Design review of a nanobody against the phosphocarrier protein HPr

The target was HPr from the Terrabacteria group, a small phosphocarrier protein of the bacterial sugar phosphotransferase system. The site was a mostly helical surface with adjoining loops, where several acidic side chains surrounded small and hydrophobic ones.

Target sequence: MHTQKLTVVNPTGLHARPAAEFCKIAGTYQSKISLKRLGENEKEGNGKSVIAVMAMGLPKGCEIEISAEGEDEYAAVEALAELVRGGFGEI

Starting nanobody (VHH) sequence: QVQLQESGGGLVQPGGSLRLSCAASGFTFIDISDSWVRQAPEKGLEWVSTIFVRGGTTYYKDSVKGRFTVSRDNAKNTLYLQMNSLKPEDAAQYYCARLVYVRTSGGYSVLKLRGQGTQVTVSS

Folding the sequences together gives this model.
Amino acid sequence: MHTQKLTVVNPTGLHARPAAEFCKIAGTYQSKISLKRLGENEKEGNGKSVIAVMAMGLPKGCEIEISAEGEDEYAAVEALAELVRGGFGEI
Amino acid sequence: QVQLQESGGGLVQPGGSLRLSCAASGFTFIDISDSWVRQAPEKGLEWVSTIFVRGGTTYYKDSVKGRFTVSRDNAKNTLYLQMNSLKPEDAAQYYCARLVYVRTSGGYSVLKLRGQGTQVTVSS
Repeated sequence: MHTQKLTVVNPTGLHARPAAEFCKIAGTYQSKISLKRLGENEKEGNGKSVIAVMAMGLPKGCEIEISAEGEDEYAAVEALAELVRGGFGEI
Repeated sequence: QVQLQESGGGLVQPGGSLRLSCAASGFTFIDISDSWVRQAPEKGLEWVSTIFVRGGTTYYKDSVKGRFTVSRDNAKNTLYLQMNSLKPEDAAQYYCARLVYVRTSGGYSVLKLRGQGTQVTVSS
């Protein structure tokens, strides 16, 4: 299992188009992918499910943890982390 | 419209080598990461290797480590896979899959592009 902690930096957060893009890209990997909101109101959900991701409430400034387990787990986590750091084209 | 064109496949004996290429044509985009995936008959897609454009970090499926090398030519915007010590289990259709930002009316959007593939056959 590989895990990376990040802060959401884009104005929309992981909602609407960014959430859809995150989950679409996550779905192209063989690994099982989970997404965790860190802090006082922790939530965890399937990183390939747009409904689950949007239900977590992941606005700008939120700390998250991306985890993957599978043969491509390192490539998956790093790719999704690059999307988050890059702000989904919003910054 | 962006098109990805894989090339360099063919028939080789076990232990042989091939170099695959993936060229891009069409509108301008910015690569985030580039991957090779493969599909043998009656099987799903299998991840082989990824290279990240920032920093040049590479990852490989365990069964190909030490035998395959992924690289990019940034000037030509071309992805390569050098395959050495090929085995019968490596026989598959090989696709390049590129994660990119593309310009849209509202800024940039993220896409994963895939070509039509190139066949690698390994037989004695």

All structures and binding effects described here were computed, and confirming them would take experiments. Residues are numbered sequentially along each chain, with no antibody numbering scheme.

In the starting model, the nanobody's framework residues W47 and K61 met target E71, while T50, F52 and Y59 in CDR2 gathered around target A75. I32 in CDR1 lay against target E82. In CDR3, L99 and V110 rested on target I25, and K112 reached target T28. Each trial was made from, and compared with, the best design up to that point, called the parent sequence. All mutations were in the nanobody.

Trial 1 made S109D in CDR3, and predicted affinity was essentially unchanged. The serine had only grazed target R17 and E21. The aspartate put a negative charge near E21, and binder F52 lost its packing against target E82, but neither change carried an evident net cost. The mutation was not kept.

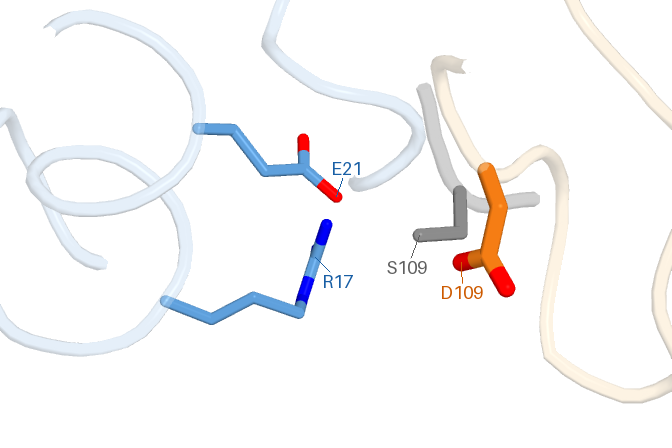
S109D beside target R17 and E21, with the old side chain in gray, the new one in orange and target residues in blue. Dashes in these pictures mark polar contacts in a single prediction; the text follows the consensus of the predictions, so the two can differ.

Trial 2 combined F52Y in CDR2 with Y101L in CDR3, and predicted affinity fell sharply. F52 had lain across target A75, E78, A79 and E82, whereas Y101 had made only light contact around target L83 and F88. The variant could not be placed reliably on HPr. An added hydroxyl may have been hard to bury against the two alanines, but the trial did not separate the two mutations.

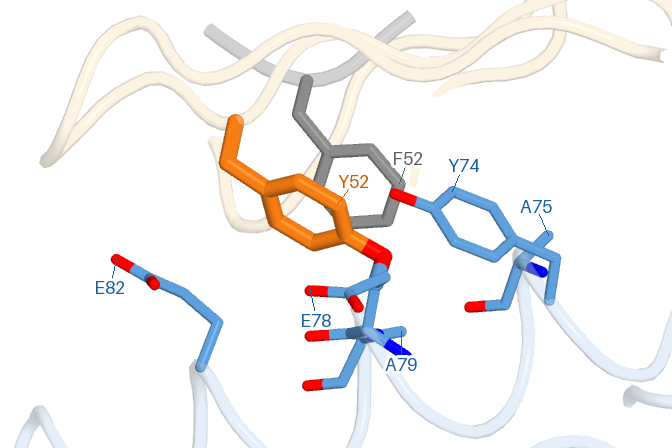
F52Y with target Y74, A75, E78, A79 and E82.

With Y59M in trial 3, predicted affinity was lower. This CDR2 tyrosine had rested against target Y74, A75 and E78 and formed a hydrogen bond to E78. Methionine offers neither a flat ring nor a hydroxyl, which may explain the loss, although there was no dependable model of the complex to show it.

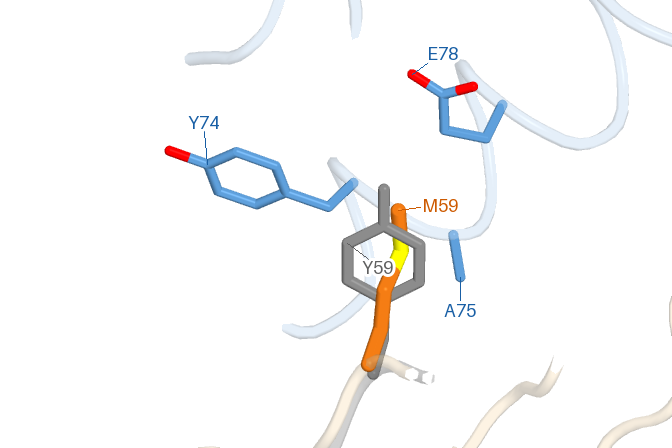
Y59M with target Y74, A75 and E78.

Trial 4 introduced T57H in CDR2, and predicted affinity rose. Threonine had scarcely reached target E78, while histidine both packed against it and hydrogen-bonded to it. The longer side chain probably brought a donor within range of the carboxylate. Nearby, packing against target E82 passed from binder F52 to binder R54. This variant became the parent sequence.

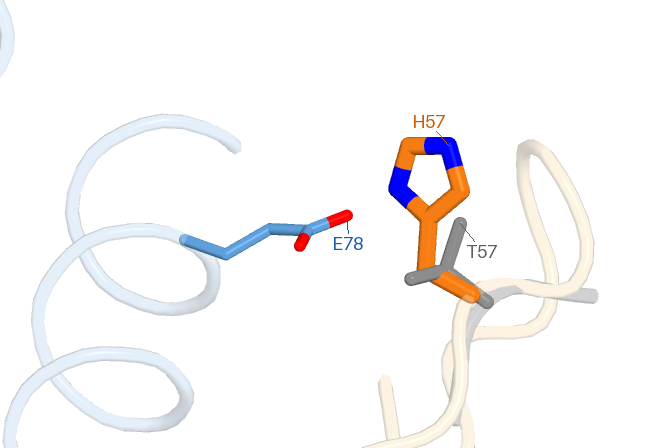
T57H beside target E78.

Trial 5 paired T50V with Y59N, both in CDR2, and predicted affinity was much lower. The nanobody adopted a different pose. T50 had sat against target A75, but valine found no consistent partner, and position 59 exchanged its contacts with target Y74 and E78 for a hydrogen bond to target E21. That bond belonged to a rearranged interface, and neither mutation could be blamed alone.

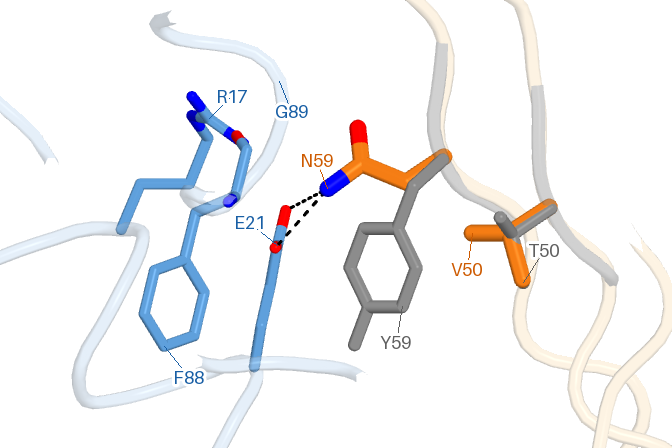
Y59N and T50V, with the old binder laid onto the new pose and target R17, E21, F88 and G89 drawn.

In trial 6, R54Y in CDR2 and K112Q in CDR3 together lowered predicted affinity. R54 had formed a salt bridge with target E82 and packed against both E82 and the like-charged R85; tyrosine only brushed E82. Glutamine gave up the hydrogen bond and packing that K112 had made with target T28. Binder F52 regained its contact with E82, but this evidently did not offset the losses, and either mutation could have contributed.

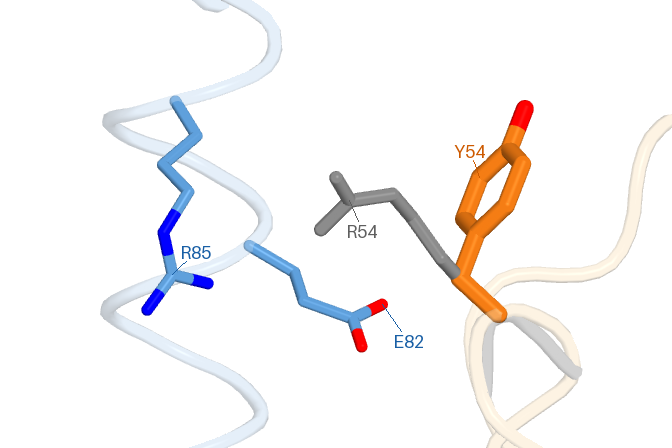
R54Y with target E82 and R85.

Trial 7 tested R54N alone, and predicted affinity dropped steeply. The short, neutral asparagine made only glancing contact with target E78 and E82, in place of the arginine's salt bridge and packing. This suggested that length, positive charge or both mattered beside these glutamates.

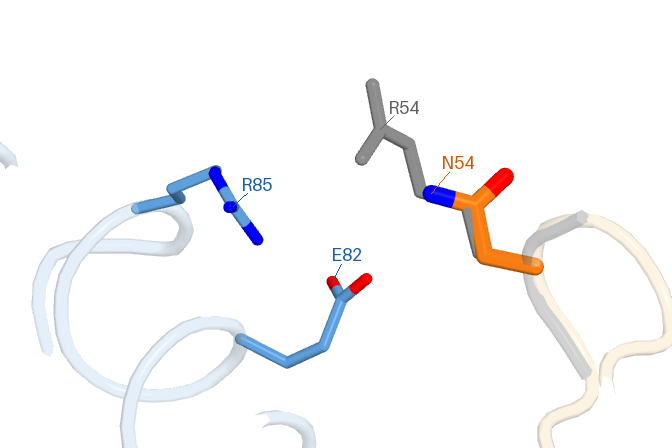
R54N with target E82 and R85.

Trial 8 made I32V in CDR1 along with R54K, and predicted affinity held about level. Valine preserved the isoleucine's packing against target E82. Lysine lost the salt bridge and only skimmed target E78 and E82, while binder Y108 gained a backbone hydrogen bond to target R17. Since lysine touched the target as lightly as asparagine had, positive charge may have mattered more than the particular salt bridge, though compensation from I32V could not be excluded. The parent sequence stayed as it was.

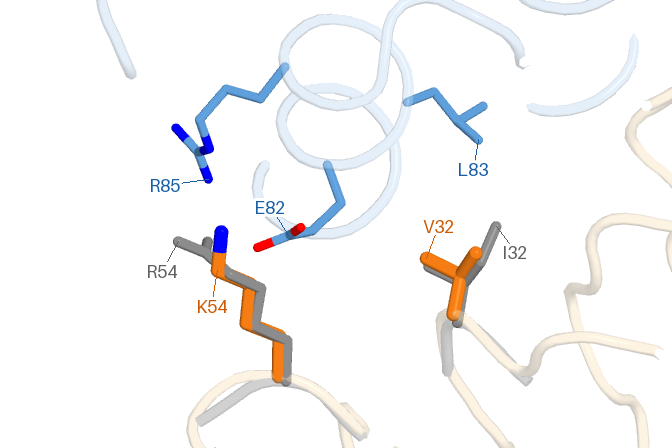
R54K and I32V with target E82, L83 and R85.

H57K, in trial 9, gave a lower predicted affinity. Lysine kept neither the histidine's hydrogen bond to target E78 nor its packing there. Binder Y59 also lost its hydrogen bond to E78, and binder R54 its packing on target E82. A positive charge near a glutamate was apparently not enough at this position, where the more rigid ring may have placed a donor better and supported its neighbours.

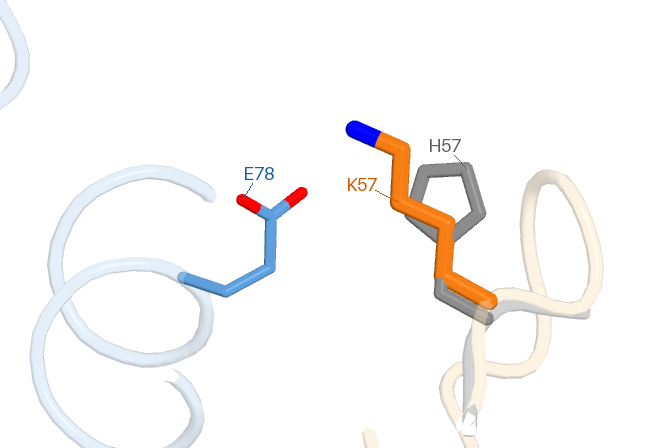
H57K beside target E78.

Trial 10 made Y59D, and predicted affinity fell a long way. Aspartate still touched target Y74 but lost the tyrosine's packing and hydrogen bond with target E78, and binder H57 let go of E78 as well. Repulsion between the carboxylates probably added to the cost of removing the ring and hydroxyl, which the methionine and asparagine variants had also lacked.

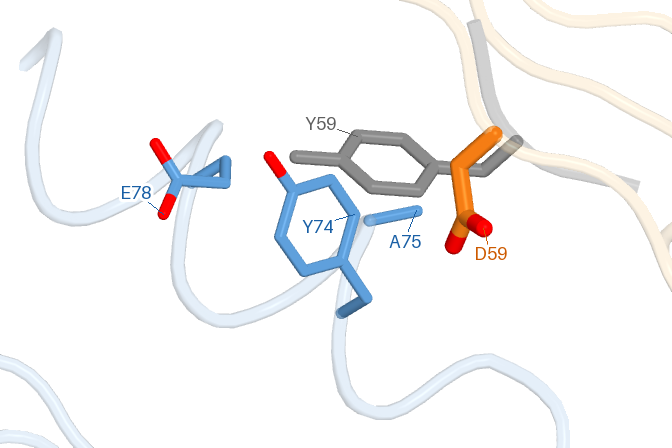
Y59D with target Y74, A75 and E78.

After V110M in CDR3, in trial 11, predicted affinity was far lower. Valine had fitted among target E21, I25 and L83, with backbone hydrogen bonds to target E21 and K24. Methionine retained only the contact with L83. Its longer side chain may have held the loop away from the helix, at the expense of those backbone bonds.

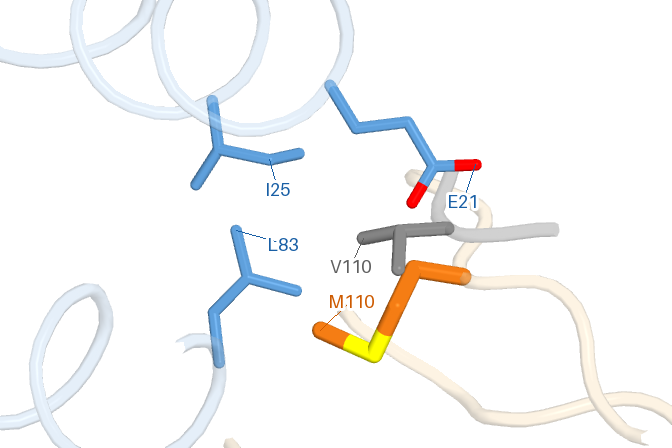
V110M with target E21, I25 and L83.

Trial 12 made I32L, and predicted affinity declined. Isoleucine had packed against target E82, which leucine hardly reached. Binder R54 also lost its packing on E82, while binder F52 gained it. Because valine had preserved the contact, branching at the beta carbon seemed to suit this CDR1 position.

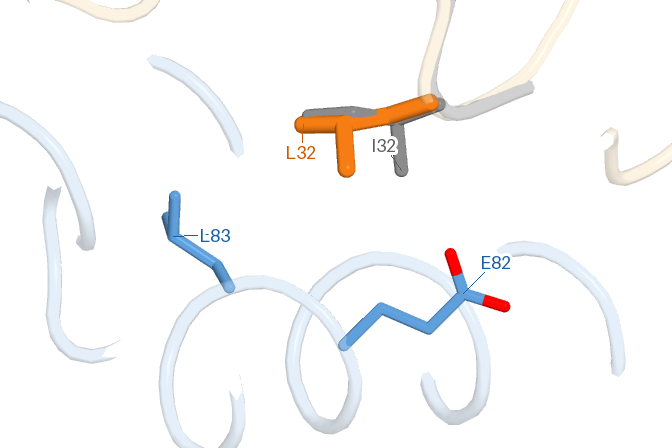
I32L with target E82 and L83.

In trial 13, S109R raised predicted affinity. Serine had made only slight contact with target E21, whereas arginine packed against target R17 despite their shared charge. Arginines can associate through their flat guanidinium groups and aliphatic stems, and the added contact may have outweighed the repulsion. Together with the neutral result for aspartate, this argued against reading the position by charge alone. S109R joined T57H in the parent sequence.

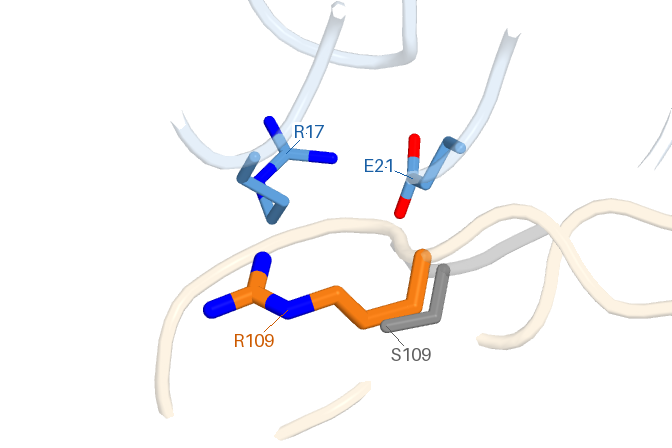
S109R with target R17 and E21.

Trial 14 introduced S33V in CDR1, and predicted affinity fell heavily. Serine had only lightly touched target Y29 and A79, and the variant had no trustworthy pose, so the contacts did not explain the size of the loss. There may have been too little room for a branched side chain, or the serine may have helped to shape the loop.

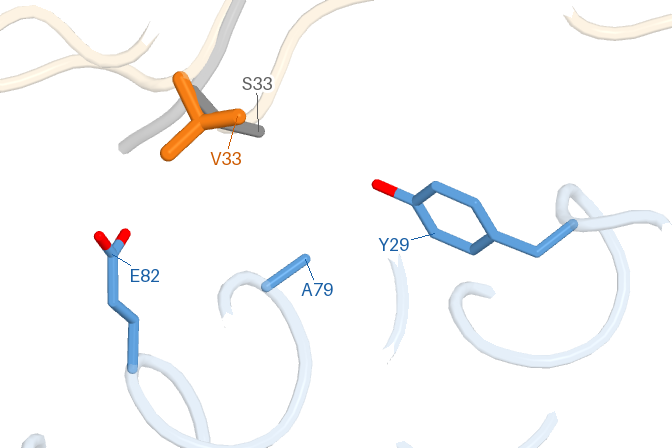
S33V with target Y29, A79 and E82.

Trial 15 combined S33W with F52A, and predicted affinity was much lower. The pair put a large ring where the serine had been and removed the one that covered target A75, E78, A79 and E82. No reliable complex emerged. Both crowding at position 33 and a gap at position 52 were plausible, but their effects could not be separated.

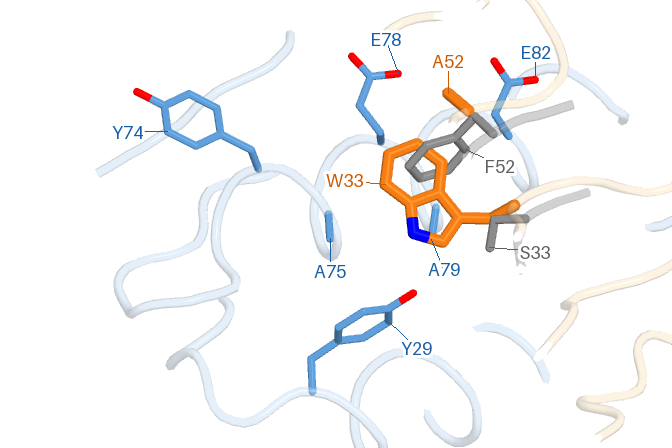
S33W and F52A with target Y29, Y74, A75, E78, A79 and E82.

With L99F in CDR3, in trial 16, predicted affinity dropped sharply. Leucine had rested on target I25, and phenylalanine extended that contact to target Y29 and A79. However, binder W47 lost its backbone hydrogen bond to target Q30, and binder K112 its hydrogen bond to target T28. The larger ring may have acted as a wedge, gaining local contact while displacing the neighbouring interface.

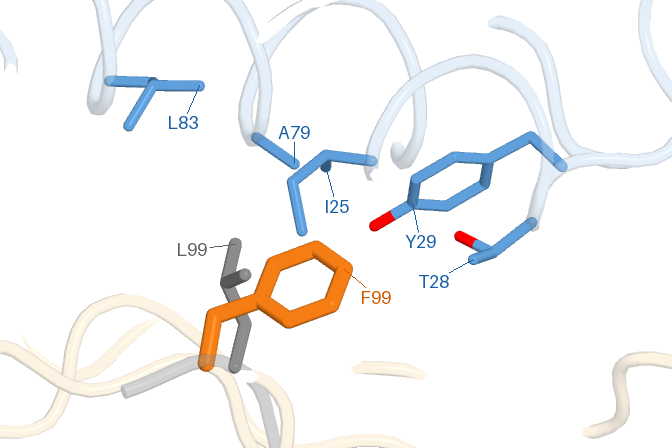
L99F with target I25, T28, Y29, A79 and L83.

Trial 17 paired G55T in CDR2 with K112V in CDR3, and predicted affinity was higher. Glycine had made no consistent contact, while threonine hydrogen-bonded to target E78, the partner of binder H57 and Y59. Valine gave up the lysine's hydrogen bond and packing with target T28 and only grazed target I25. The new bond to E78 was a plausible source of the gain, but neither mutation was tested alone. Both were carried into the parent sequence.

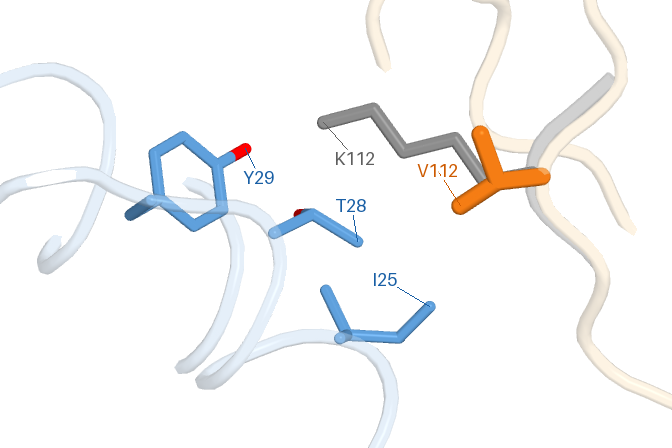
K112V with target I25, T28 and Y29.

Trial 18 made T50I, and predicted affinity fell. Threonine had packed against target A75, but the larger isoleucine made only faint contact with A75 and target Y29. In the binder's framework, W47 lost its packing on target E71 and A75, and K61 its packing on E71. Extra bulk or loss of the hydroxyl may have unsettled this region; the earlier valine variant had also lacked that hydroxyl.

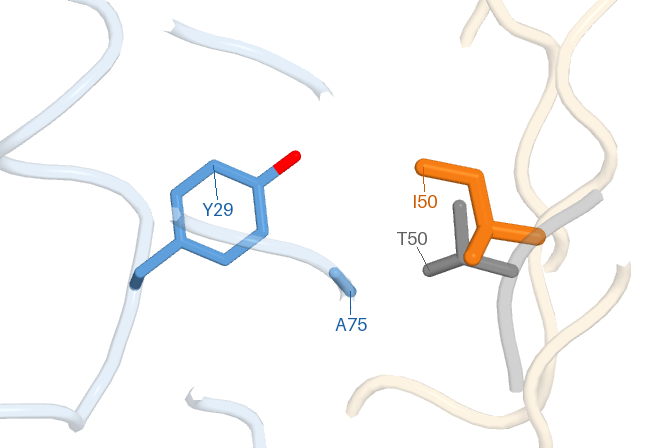
T50I with target Y29 and A75.

In trial 19, V110A left predicted affinity about the same. Alanine lost the valine's packing against target E21, I25 and L83 but kept the backbone hydrogen bond to E21. Binder Y101 gained a hydrogen bond to the backbone of target F88, and binder Y108 a backbone hydrogen bond to target R17, which may have compensated. Set beside the methionine result, this suggested that a close backbone approach mattered more than side-chain packing. The mutation was not kept.

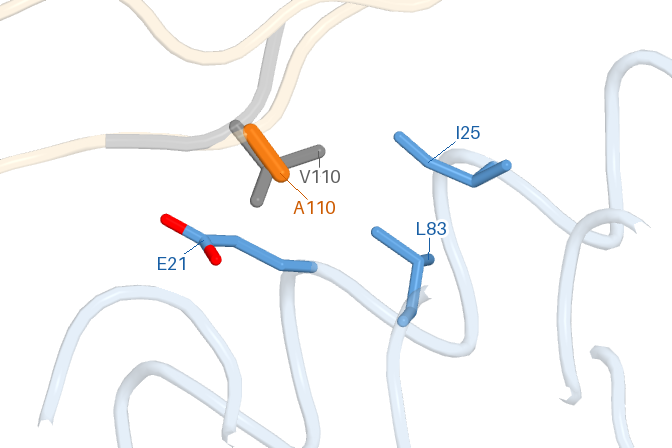
V110A with target E21, I25 and L83.

The best design overall came from trial 17 and carried G55T, T57H, S109R and K112V. Its predicted affinity was much higher than that of the starting nanobody, and its interface was modelled with confidence.

Final sequence: QVQLQESGGGLVQPGGSLRLSCAASGFTFIDISDSWVRQAPEKGLEWVSTIFVRTGHTYYKDSVKGRFTVSRDNAKNTLYLQMNSLKPEDAAQYYCARLVYVRTSGGYRVLVLRGQGTQVTVSS

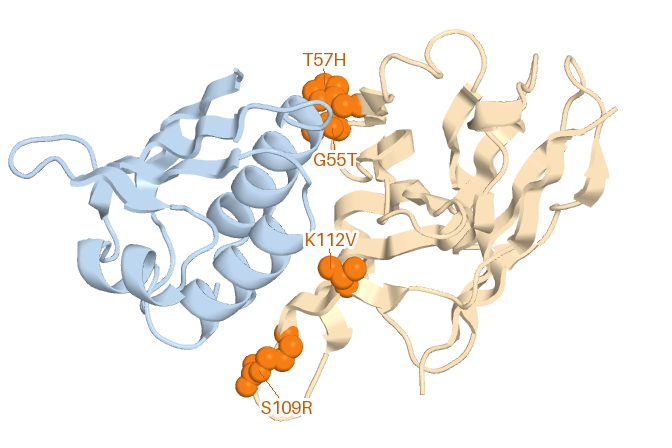
The whole final complex, with the target in pale blue, the binder in pale orange and side chains that differ from the start as orange spheres.

The predictions favored a binder that surrounded target E78 with hydrogen-bond donors, here T55, H57 and Y59, and laid F52 across the adjacent target A75 and A79. Near target E82, they favored a long, positively charged side chain at binder position 54 and a beta-branched hydrophobic one at 32. Binder T50, W47 and K61 carried the interface around target A75 and E71, although the two framework residues were never varied. In CDR3, the preferred arrangement had leucine at 99 against target I25, arginine at 109 against target R17, and valine or alanine at 110, with a backbone hydrogen bond to target E21. The bond from binder K112 to target T28 was dispensable, at least alongside G55T.

The predictions disfavored the larger side chains tried at binder positions 33, 50, 99 and 110, as well as leucine at 32, lysine at 57 and neutral replacements at 54. Every variant that replaced Y59 or F52 had lower predicted affinity, though F52 was changed only together with other residues. Overall, they favored keeping the packed center of the interface at its existing size and adding contacts from loop positions within reach of target E78 and R17.